Designing a nanobody against ribosomal protein uL6

The target is large ribosomal subunit protein uL6 from Desulfovibrio desulfuricans: MSRIGKLPIPVPNGVEVKIGTDVVEVKGPKGSLSTPVCSLLQYEQADGHVVLTRIEDDRVTRAQHGLRRSLLSNCIDGVTKGFSKALEVIGVGYRVAVKGNIIELQVGYSHPVLVELPEGLKATVEGQVLTISGIDKELVGEMAARIRRIRKPEPYKGKGIKYATETIRRKVGKSGGKK

The starting binder is a 118-residue nanobody: EVKLVESGGGLVQPGGSLRLSCAASGFTSTPWFMGWYRQTPGKQRDLVADILAAGFKIYGDSVKGRFTISRDNTKNTVYLQMNSLKPEDTAVYYCAAVASIDTDYLYWGQGTQVTVSS

Computed backbone of the complex, before any changes:
Amino acid sequence: MSRIGKLPIPVPNGVEVKIGTDVVEVKGPKGSLSTPVCSLLQYEQADGHVVLTRIEDDRVTRAQHGLRRSLLSNCIDGVTKGFSKALEVIGVGYRVAVKGNIIELQVGYSHPVLVELPEGLKATVEGQVLTISGIDKELVGEMAARIRRIRKPEPYKGKGIKYATETIRRKVGKSGGKK
Amino acid sequence: EVKLVESGGGLVQPGGSLRLSCAASGFTSTPWFMGWYRQTPGKQRDLVADILAAGFKIYGDSVKGRFTISRDNTKNTVYLQMNSLKPEDTAVYYCAAVASIDTDYLYWGQGTQVTVSS
């Protein structure tokens, strides 16, 4: 079976990749990240690239190869250009604001909801658009997902918090939700 | 079968403290988030606090700085330390959980009464 996915991962100028016994460390202009070493893969760094090679050709090793390549690429992208996710707050009377590391949401509860951003994440607001950013792709995505669930879009007027790229399907009588 | 069991409610004087616990069973893995809502008669359930498996915290404005949420992922248990309690904190407190980022279903406990009066 041919080796699929052996294309080298480029390491841009300003990024340092250290392949250790237990973790791969990635340093760049925006900070540092690490990802665990997978024992099913061989890691090589040469000529400004990293190559991950499968030790065996089986289904588990192929799955780990793709996953570990993606995780390392995300570390490199994170420490150079970063990641962000935009949320749109829709509805009359709904508001979003940011003060320091606290996001304040007025979205139909009897009090505003306060979201504490962890270390490594920042938030900005322009109009009704909240943008979560940071170097850790999974952390950015998880925070955006949790914020959206504070008030998911309802199907009649689309009132709620949606991903900026999301299309809201309009239906009559959508049931369910929080209780 | 998923089950959420609250404990720690009771009667307390203003300015006092209580610690609520909620043990989750029946989940195949660590719930994505767990937290607390509260309800007074005739009103909708209101978000008090919740905490993600990764440790992120959300609070209602009226409890921020007085209440602290925490979780033990090895026991799937969430705690709410309630300090500086006020009469307006009187409510039934419900534990809530969501199994994974991909699910819509919000699981609820049976509730525990907290009463703050002199």
């Amino acid at each position: 079976m041919s080796r699929i996915g052996k294309l080298p991962i480029p390491v841009p100028n300003g990024v340092e990749v250290k392949i250790g016994t237990d973790v791969v460390e990635v340093k760049g202009p925006k900070g540092s990240l690490s990802t665990p070493v997978c024992s099913l893969l061989q890691y090589e760094q040469a000529d400004g690239h990293v190559v991950l090679t499968r030790i065996e050709d089986d289904r588990v090793t192929r799955a780990q190869h793709g996953l570990r390549r993606s995780l390392l690429s995300n570390c490199i992208d994170g420490v150079t250009k970063g990641f962000s996710k935009a949320l749109e707050v829709i509805g009359v009377g709904y508001r979003v604001a940011v003060k320091g590391n606290i996001i304040e949401l007025q979205v139909g509860y009897s009090h505003p909801v306060l979201v504490e951003l962890p270390e490594g994440l920042k938030a900005t607001v322009e109009g009704q658009v909240l943008t979560i950013s940071g170097i850790d792709k999974e952390l950015v995505g998880e925070m955006a997902a949790r914020i959206r669930r504070i008030r998911k879009p309802e199907p009649y007027k689309g009132k709620g918090i949606k991903y900026a790229t999301e299309t809201i399907r309009r239906k009559v009588g959508k049931s369910g939700g929080k209780k | 079968e998923v089950k959420l069991v609250e404990s720690g409610g009771g009667l307390v004087q203003p300015g006092g403290s209580l610690r609520l616990s909620c043990a989750a069973s029946g989940f195949t893995s660590t719930p994505w988030f767990m937290g607390w809502y509260r309800q007074t008669p005739g009103k909708q359930r209101d978000l008090v606090a919740d905490i993600l498996a990764a440790g992120f915290k959300i609070y209602g404005d009226s409890v921020k700085g007085r209440f602290t949420i925490s979780r033990d992922n090895t026991k799937n248990t969430v705690y709410l330390q309630m300090n500086s309690l006020k009469p307006e904190d009187t409510a039934v407190y419900y534990c809530a959980a969501v199994a994974s980022i991909d699910t819509d279903y919000l699981y609820w406990g049976q509730g525990t009464q907290v009463t703050v009066s002199s």

The site includes a helical face of the target, bearing E142, M143, R146 and R149, and the loop that follows it, bearing K152. Beside these lies a stretch of loop and strand from Y109 to P118. Numbering is sequential along each chain and follows no antibody scheme.

All structures and binding effects here come from computed models of the complex, not from measurements. Each trial alters the best design so far, called the parent, and is compared with it.

What does T103→Q in the binder's CDR3 do? It scores far below the parent and is dropped. T103 hydrogen-bonds to target R149 through its backbone, while the glutamine variant cannot be placed reliably on the target. Glutamine has the same backbone atoms, so that contact does not explain the loss.

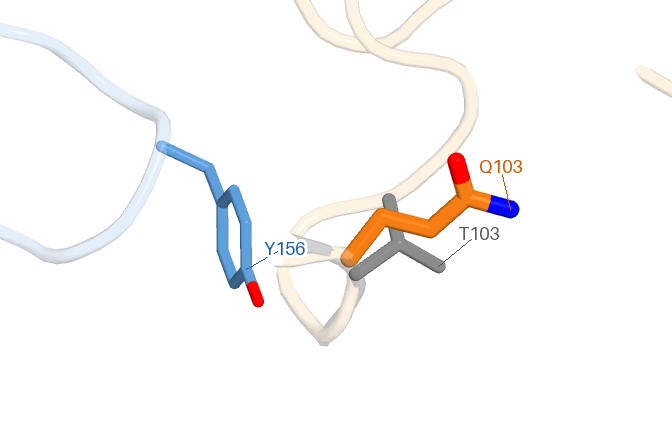
T103→Q near target Y156, with the old binder laid onto the new pose, the old side chain gray, the new one orange and the target residue blue. Throughout, dashed lines are the polar contacts of just the one model drawn; the discussion ignores those that don't recur across predictions.

How does A54→V in CDR2 fare? It is predicted to boost binding and joins the parent. Alanine only grazes target E142, whereas valine rests against it, and binder F56 gains contact with target L121. The branched side chain probably fills spare room beside the helix.

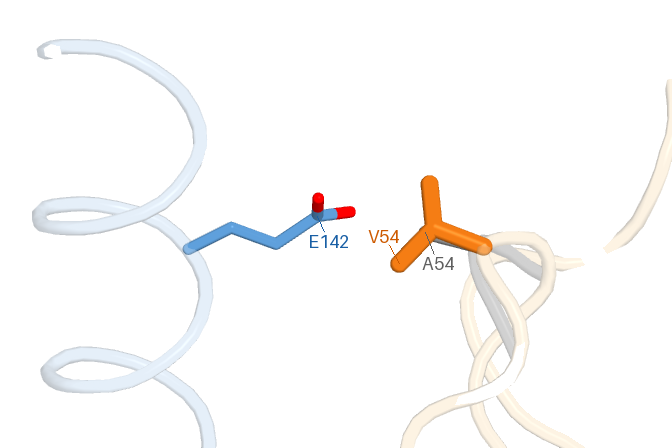
A54→V beside target E142.

What follows from combining F56→I, I58→W and Y59→M in CDR2 with D104→E in CDR3? The predicted effect is strongly negative, and the parent stays. In the parent, F56 and I58 cover a largely nonpolar target patch that includes V115, P118, L139 and M143. Binder Y59 pairs its backbone with that of target L114, and binder D104 forms salt bridges to target R149 and K152. The variant has no dependable binding position. Reshaping the nonpolar surface may spoil the fit, but no single change can be blamed.

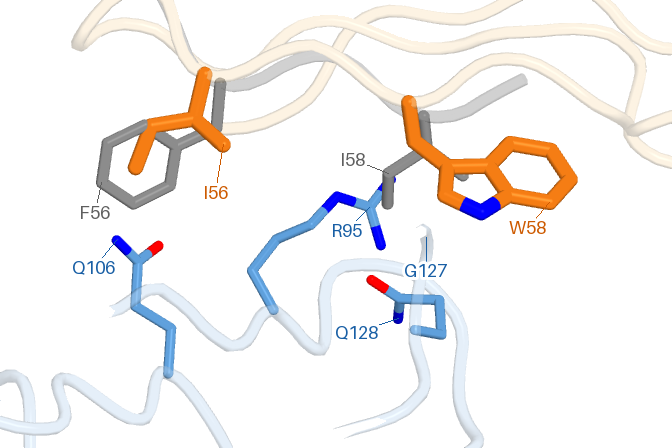
I58→W and F56→I with target R95, Q106, G127 and Q128, the old binder overlaid on the new pose.

And D50→W in CDR2? It is predicted to diminish binding sharply and is discarded. D50 forms a salt bridge with target R146, and with tryptophan there the modelled complex becomes uncertain. Lost charge pairing, added bulk or both could be responsible.

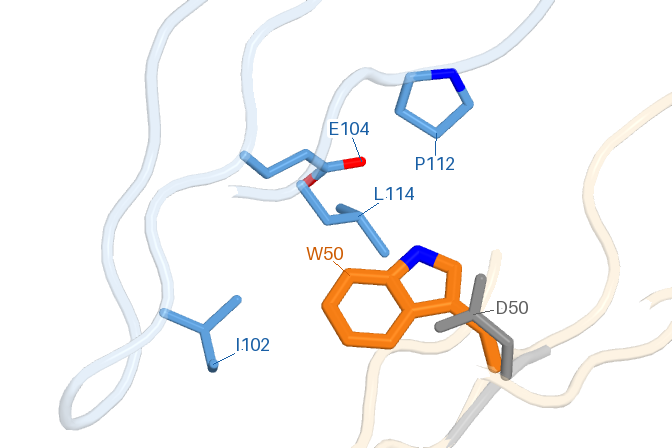
D50→W with target I102, E104, P112 and L114, the old binder overlaid on the new pose.

What happens with V98→Q in CDR3? The predicted effect is neutral, so valine stays. Valine lies against target R149, while glutamine hydrogen-bonds to it. Elsewhere, binder D104 gains a salt bridge to target R148, and binder K57 and Y59 lose contacts with target E116. Gains and losses appear to cancel.

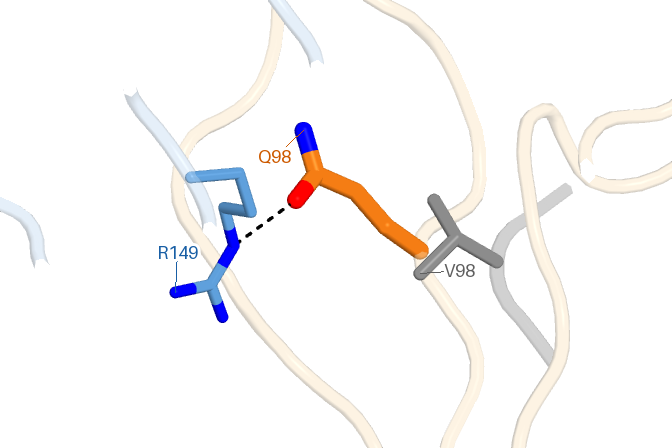
V98→Q beside target R149.

How do F33→Y in CDR1 and L52→A in CDR2 fare together? They score level with the parent and are not kept. Tyrosine preserves the ring's contact with target R146 and adds packing and a hydrogen bond to R149. Alanine gives up most of leucine's contact with target E142 and R146. One change may offset the other, or both may matter little.

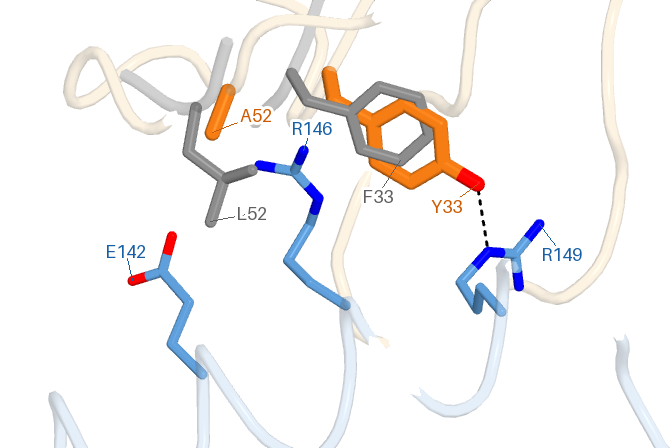
F33→Y and L52→A with target E142, R146 and R149.

What about W32→Y, F33→Q, L52→A and T103→S, spread across the binder's three CDRs? This set scores below the parent and is dropped. Y32 touches target E142 and R146 but lacks tryptophan's contact with A145 and R149. Q33 hydrogen-bonds to target R146 and R149, A52 rests on R146, and S103 keeps the backbone bond to R149. Binder I58 loses its contact with target R146. The new polar contacts may not repay the lost packing, though the changes cannot be judged separately.

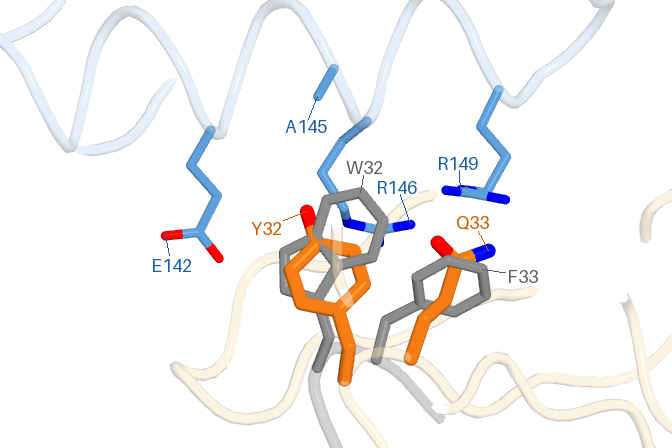
W32→Y and F33→Q with target E142, A145, R146 and R149.

What is the effect of I101→P in CDR3? It is predicted to diminish binding, so isoleucine remains. I101 sits against target E142 and A145, whereas proline makes no lasting contact. Proline probably removes useful packing on the helix and may also restrict the loop's shape.

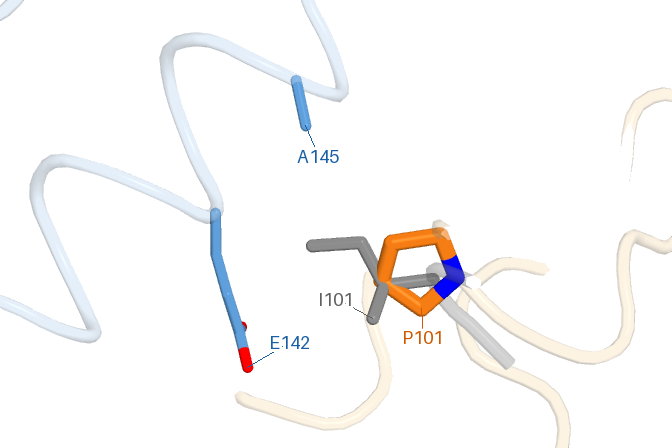
I101→P with target E142 and A145.

How does W32→D in CDR1 compare? It scores far below the parent and is rejected. Tryptophan spreads across target A145, R146 and R149, and the aspartate variant finds no convincing pose. An acid might seem suited to those arginines, but this short one gives up the broad ring and may be repelled by target E142.

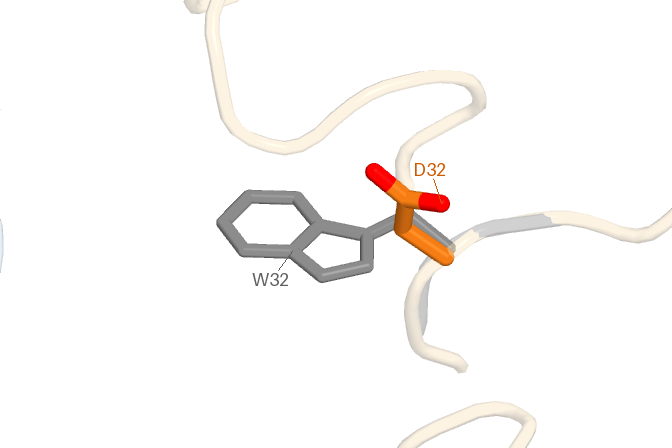
W32→D, with the old binder overlaid on the new pose.

What comes of pairing L52→A in CDR2 with L106→D in CDR3? The predicted effect is positive, and both changes are carried forward. Alanine loses leucine's contacts with target E142 and R146. Binder position 106, previously without a stable contact, now forms a salt bridge to target R149. That charge pair is a plausible source of the gain, but neither change is tested alone.

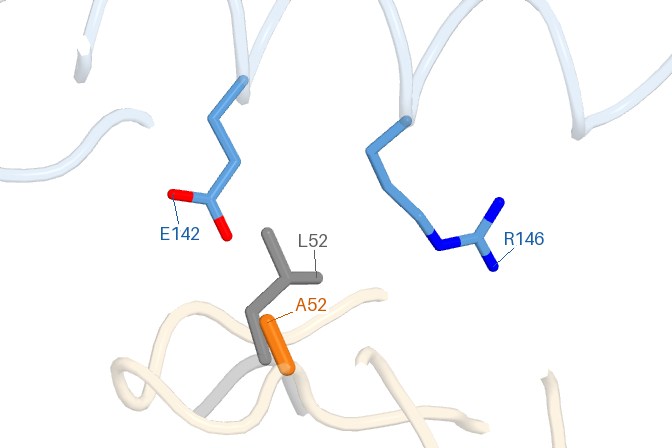
L52→A with target E142 and R146.

What happens when W32→Y and F33→E in CDR1 come with K57→D in CDR2 and A99→P in CDR3? The combination scores above the parent and replaces it. Y32 keeps a hydrogen bond to target E142 while giving up tryptophan's broad packing. E33 forms salt bridges with target R146 and R149, which phenylalanine only leaned against. D57 just brushes target R146, where lysine skimmed L114 to E116, and position 99 has no steady contact before or after. A more acidic binder plausibly suits this arginine-rich face, though the credit belongs to the whole set.

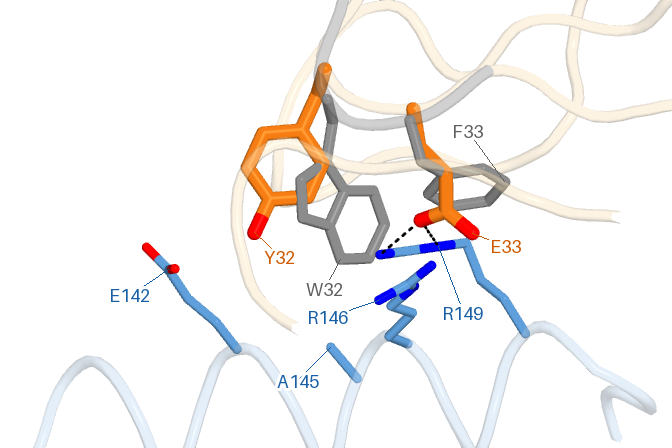
W32→Y and F33→E with target E142, A145, R146 and R149.

How does F56→H in CDR2 fare? The predicted effect is negative, so phenylalanine stays. F56 lies across target E116, L117 and P118. Histidine keeps the E116 contact and the backbone hydrogen bond to target R146, but loses L117 and P118. Its smaller, more polar ring seems a poorer match for this nonpolar stretch.

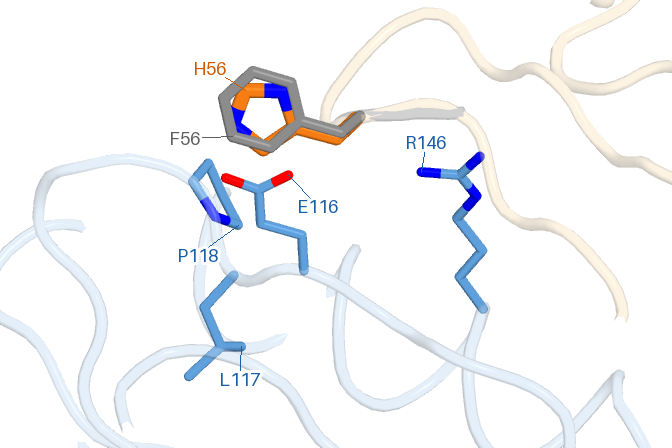
F56→H with target E116, L117, P118 and R146.

What does V54→M in CDR2 do? It scores about the same as the parent, which keeps valine. Both side chains touch target E142, but methionine lies against R146 in place of M143. Backbone hydrogen bonds to target R146 disappear at binder positions 50 and 54, and one appears at G55. The extra length seems to rearrange contacts without a net benefit.

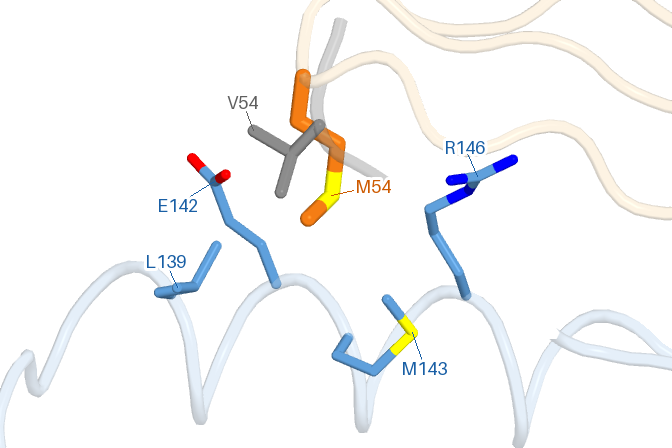
V54→M with target L139, E142, M143 and R146.

And Y32→R in CDR1? Predicted binding is essentially unchanged, and tyrosine remains. The hydrogen bond to target E142 becomes a salt bridge. In CDR3, T103 and D106 gain contacts with target K152, while I101 loses its contacts with target E142 and R149. Either side chain appears to be an adequate partner for the target's glutamate.

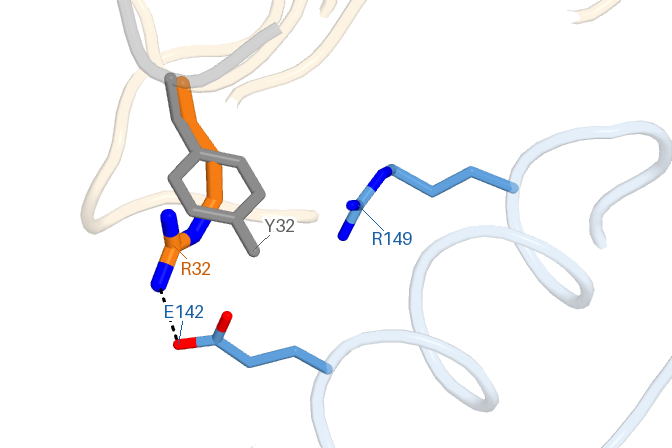
Y32→R with target E142 and R149.

What follows from A52→P in CDR2? It is predicted to diminish binding greatly and is dropped. Alanine rests against target R146 in this parent, and the proline variant cannot be positioned with confidence. Since both leucine and alanine fit here, proline's rigid backbone and missing amide hydrogen are likelier causes than its size.

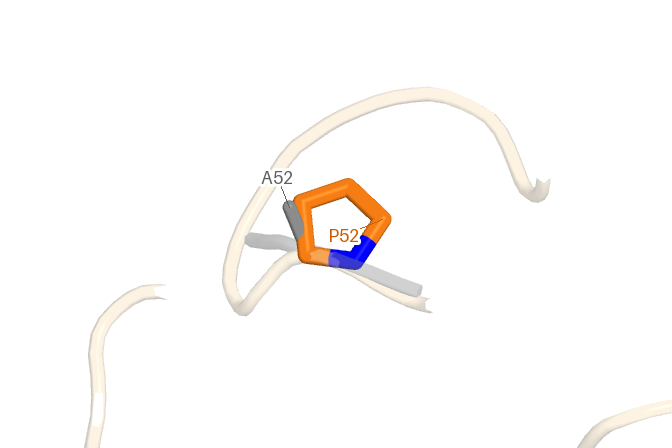
A52→P, with the old binder overlaid on the new pose.

How do Y32→W and E33→Y in CDR1 compare with the parent? They score far below it, and neither is kept. Tryptophan regains its packing against target A145, R146 and R149, but the hydrogen bond to E142 goes. Y33 touches target R146 and hydrogen-bonds to R149, replacing glutamate's salt bridges, while binder D50 loses its backbone bond to R146. Similar rings were tolerated in an earlier parent, but here their packing apparently cannot make up for the lost polar contacts. The share due to each change is unknown.

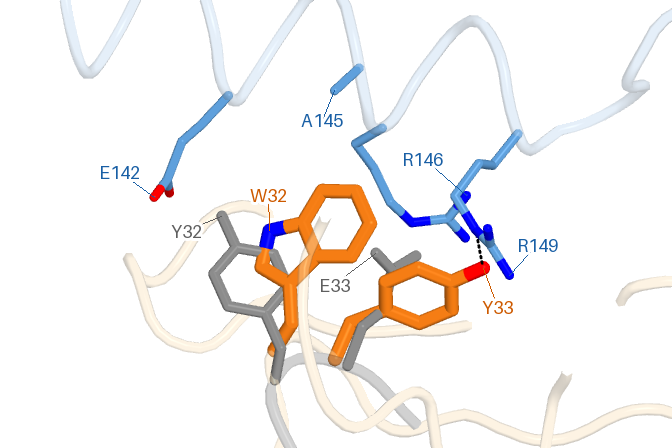
Y32→W and E33→Y with target E142, A145, R146 and R149.

What is the effect of D57→K in CDR2 together with D104→W in CDR3? The predicted effect is strongly negative, and the parent stands. D57 only skims target R146, whereas D104 lies against target K152 and forms a salt bridge with it. The variant has no reliable placement. Both changes remove negative charge facing a basic surface, which may explain the result, though tryptophan's bulk could also contribute.

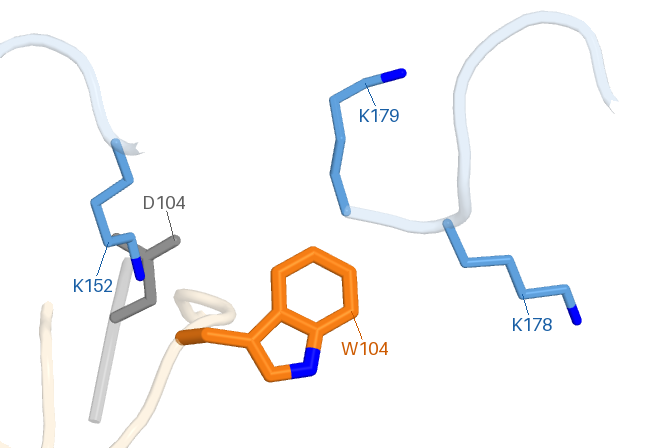
D104→W with target K152, K178 and K179, the old binder overlaid on the new pose.

The best design carries W32→Y, F33→E, L52→A, A54→V, K57→D, A99→P and L106→D. It scores far above the start, and its interface is predicted with confidence. Its sequence is: EVKLVESGGGLVQPGGSLRLSCAASGFTSTPYEMGWYRQTPGKQRDLVADIAAVGFDIYGDSVKGRFTISRDNTKNTVYLQMNSLKPEDTAVYYCAAVPSIDTDYDYWGQGTQVTVSS

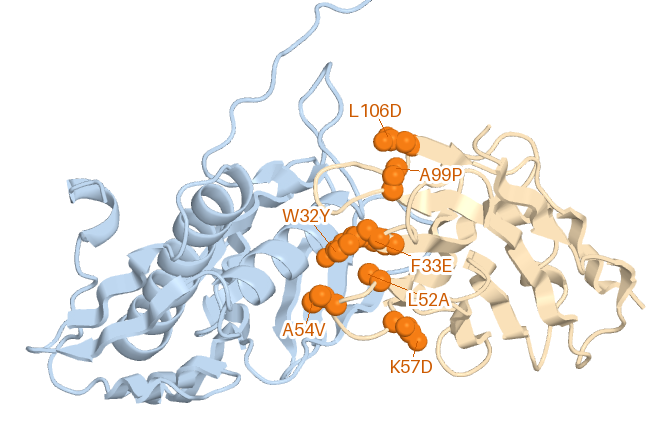
The whole final complex, with the target pale blue, the binder pale orange and the side chains that differ from the start shown as orange spheres.

Against this target, the predictions favor acidic side chains facing the basic patch. Binder E33 pairs with target R146 and R149, binder D50 with R146, and binder D104 with K152. Binder D57 and D106 fit the same pattern, but both arrived with other changes and neither makes a firm contact in the final model. At binder position 32, tyrosine or arginine can partner target E142.

Around these charges, the predictions favor nonpolar packing. Valine or methionine at binder position 54 and isoleucine at 101 suit the helix, and phenylalanine at 56 suits target L117 and P118. Binder position 98 accepts valine or glutamine beside target R149. Binder Y37, D46, L47, I58, Y59, D61 and S62 line the target from Y109 to V115, although none is tested alone.

The predictions disfavor proline at binder position 52 or 101, aspartate at 32, tryptophan at 50, histidine at 56 and glutamine at 103. They also disfavor the combinations that replace the binder's acid at 33 or 104 with an aromatic ring.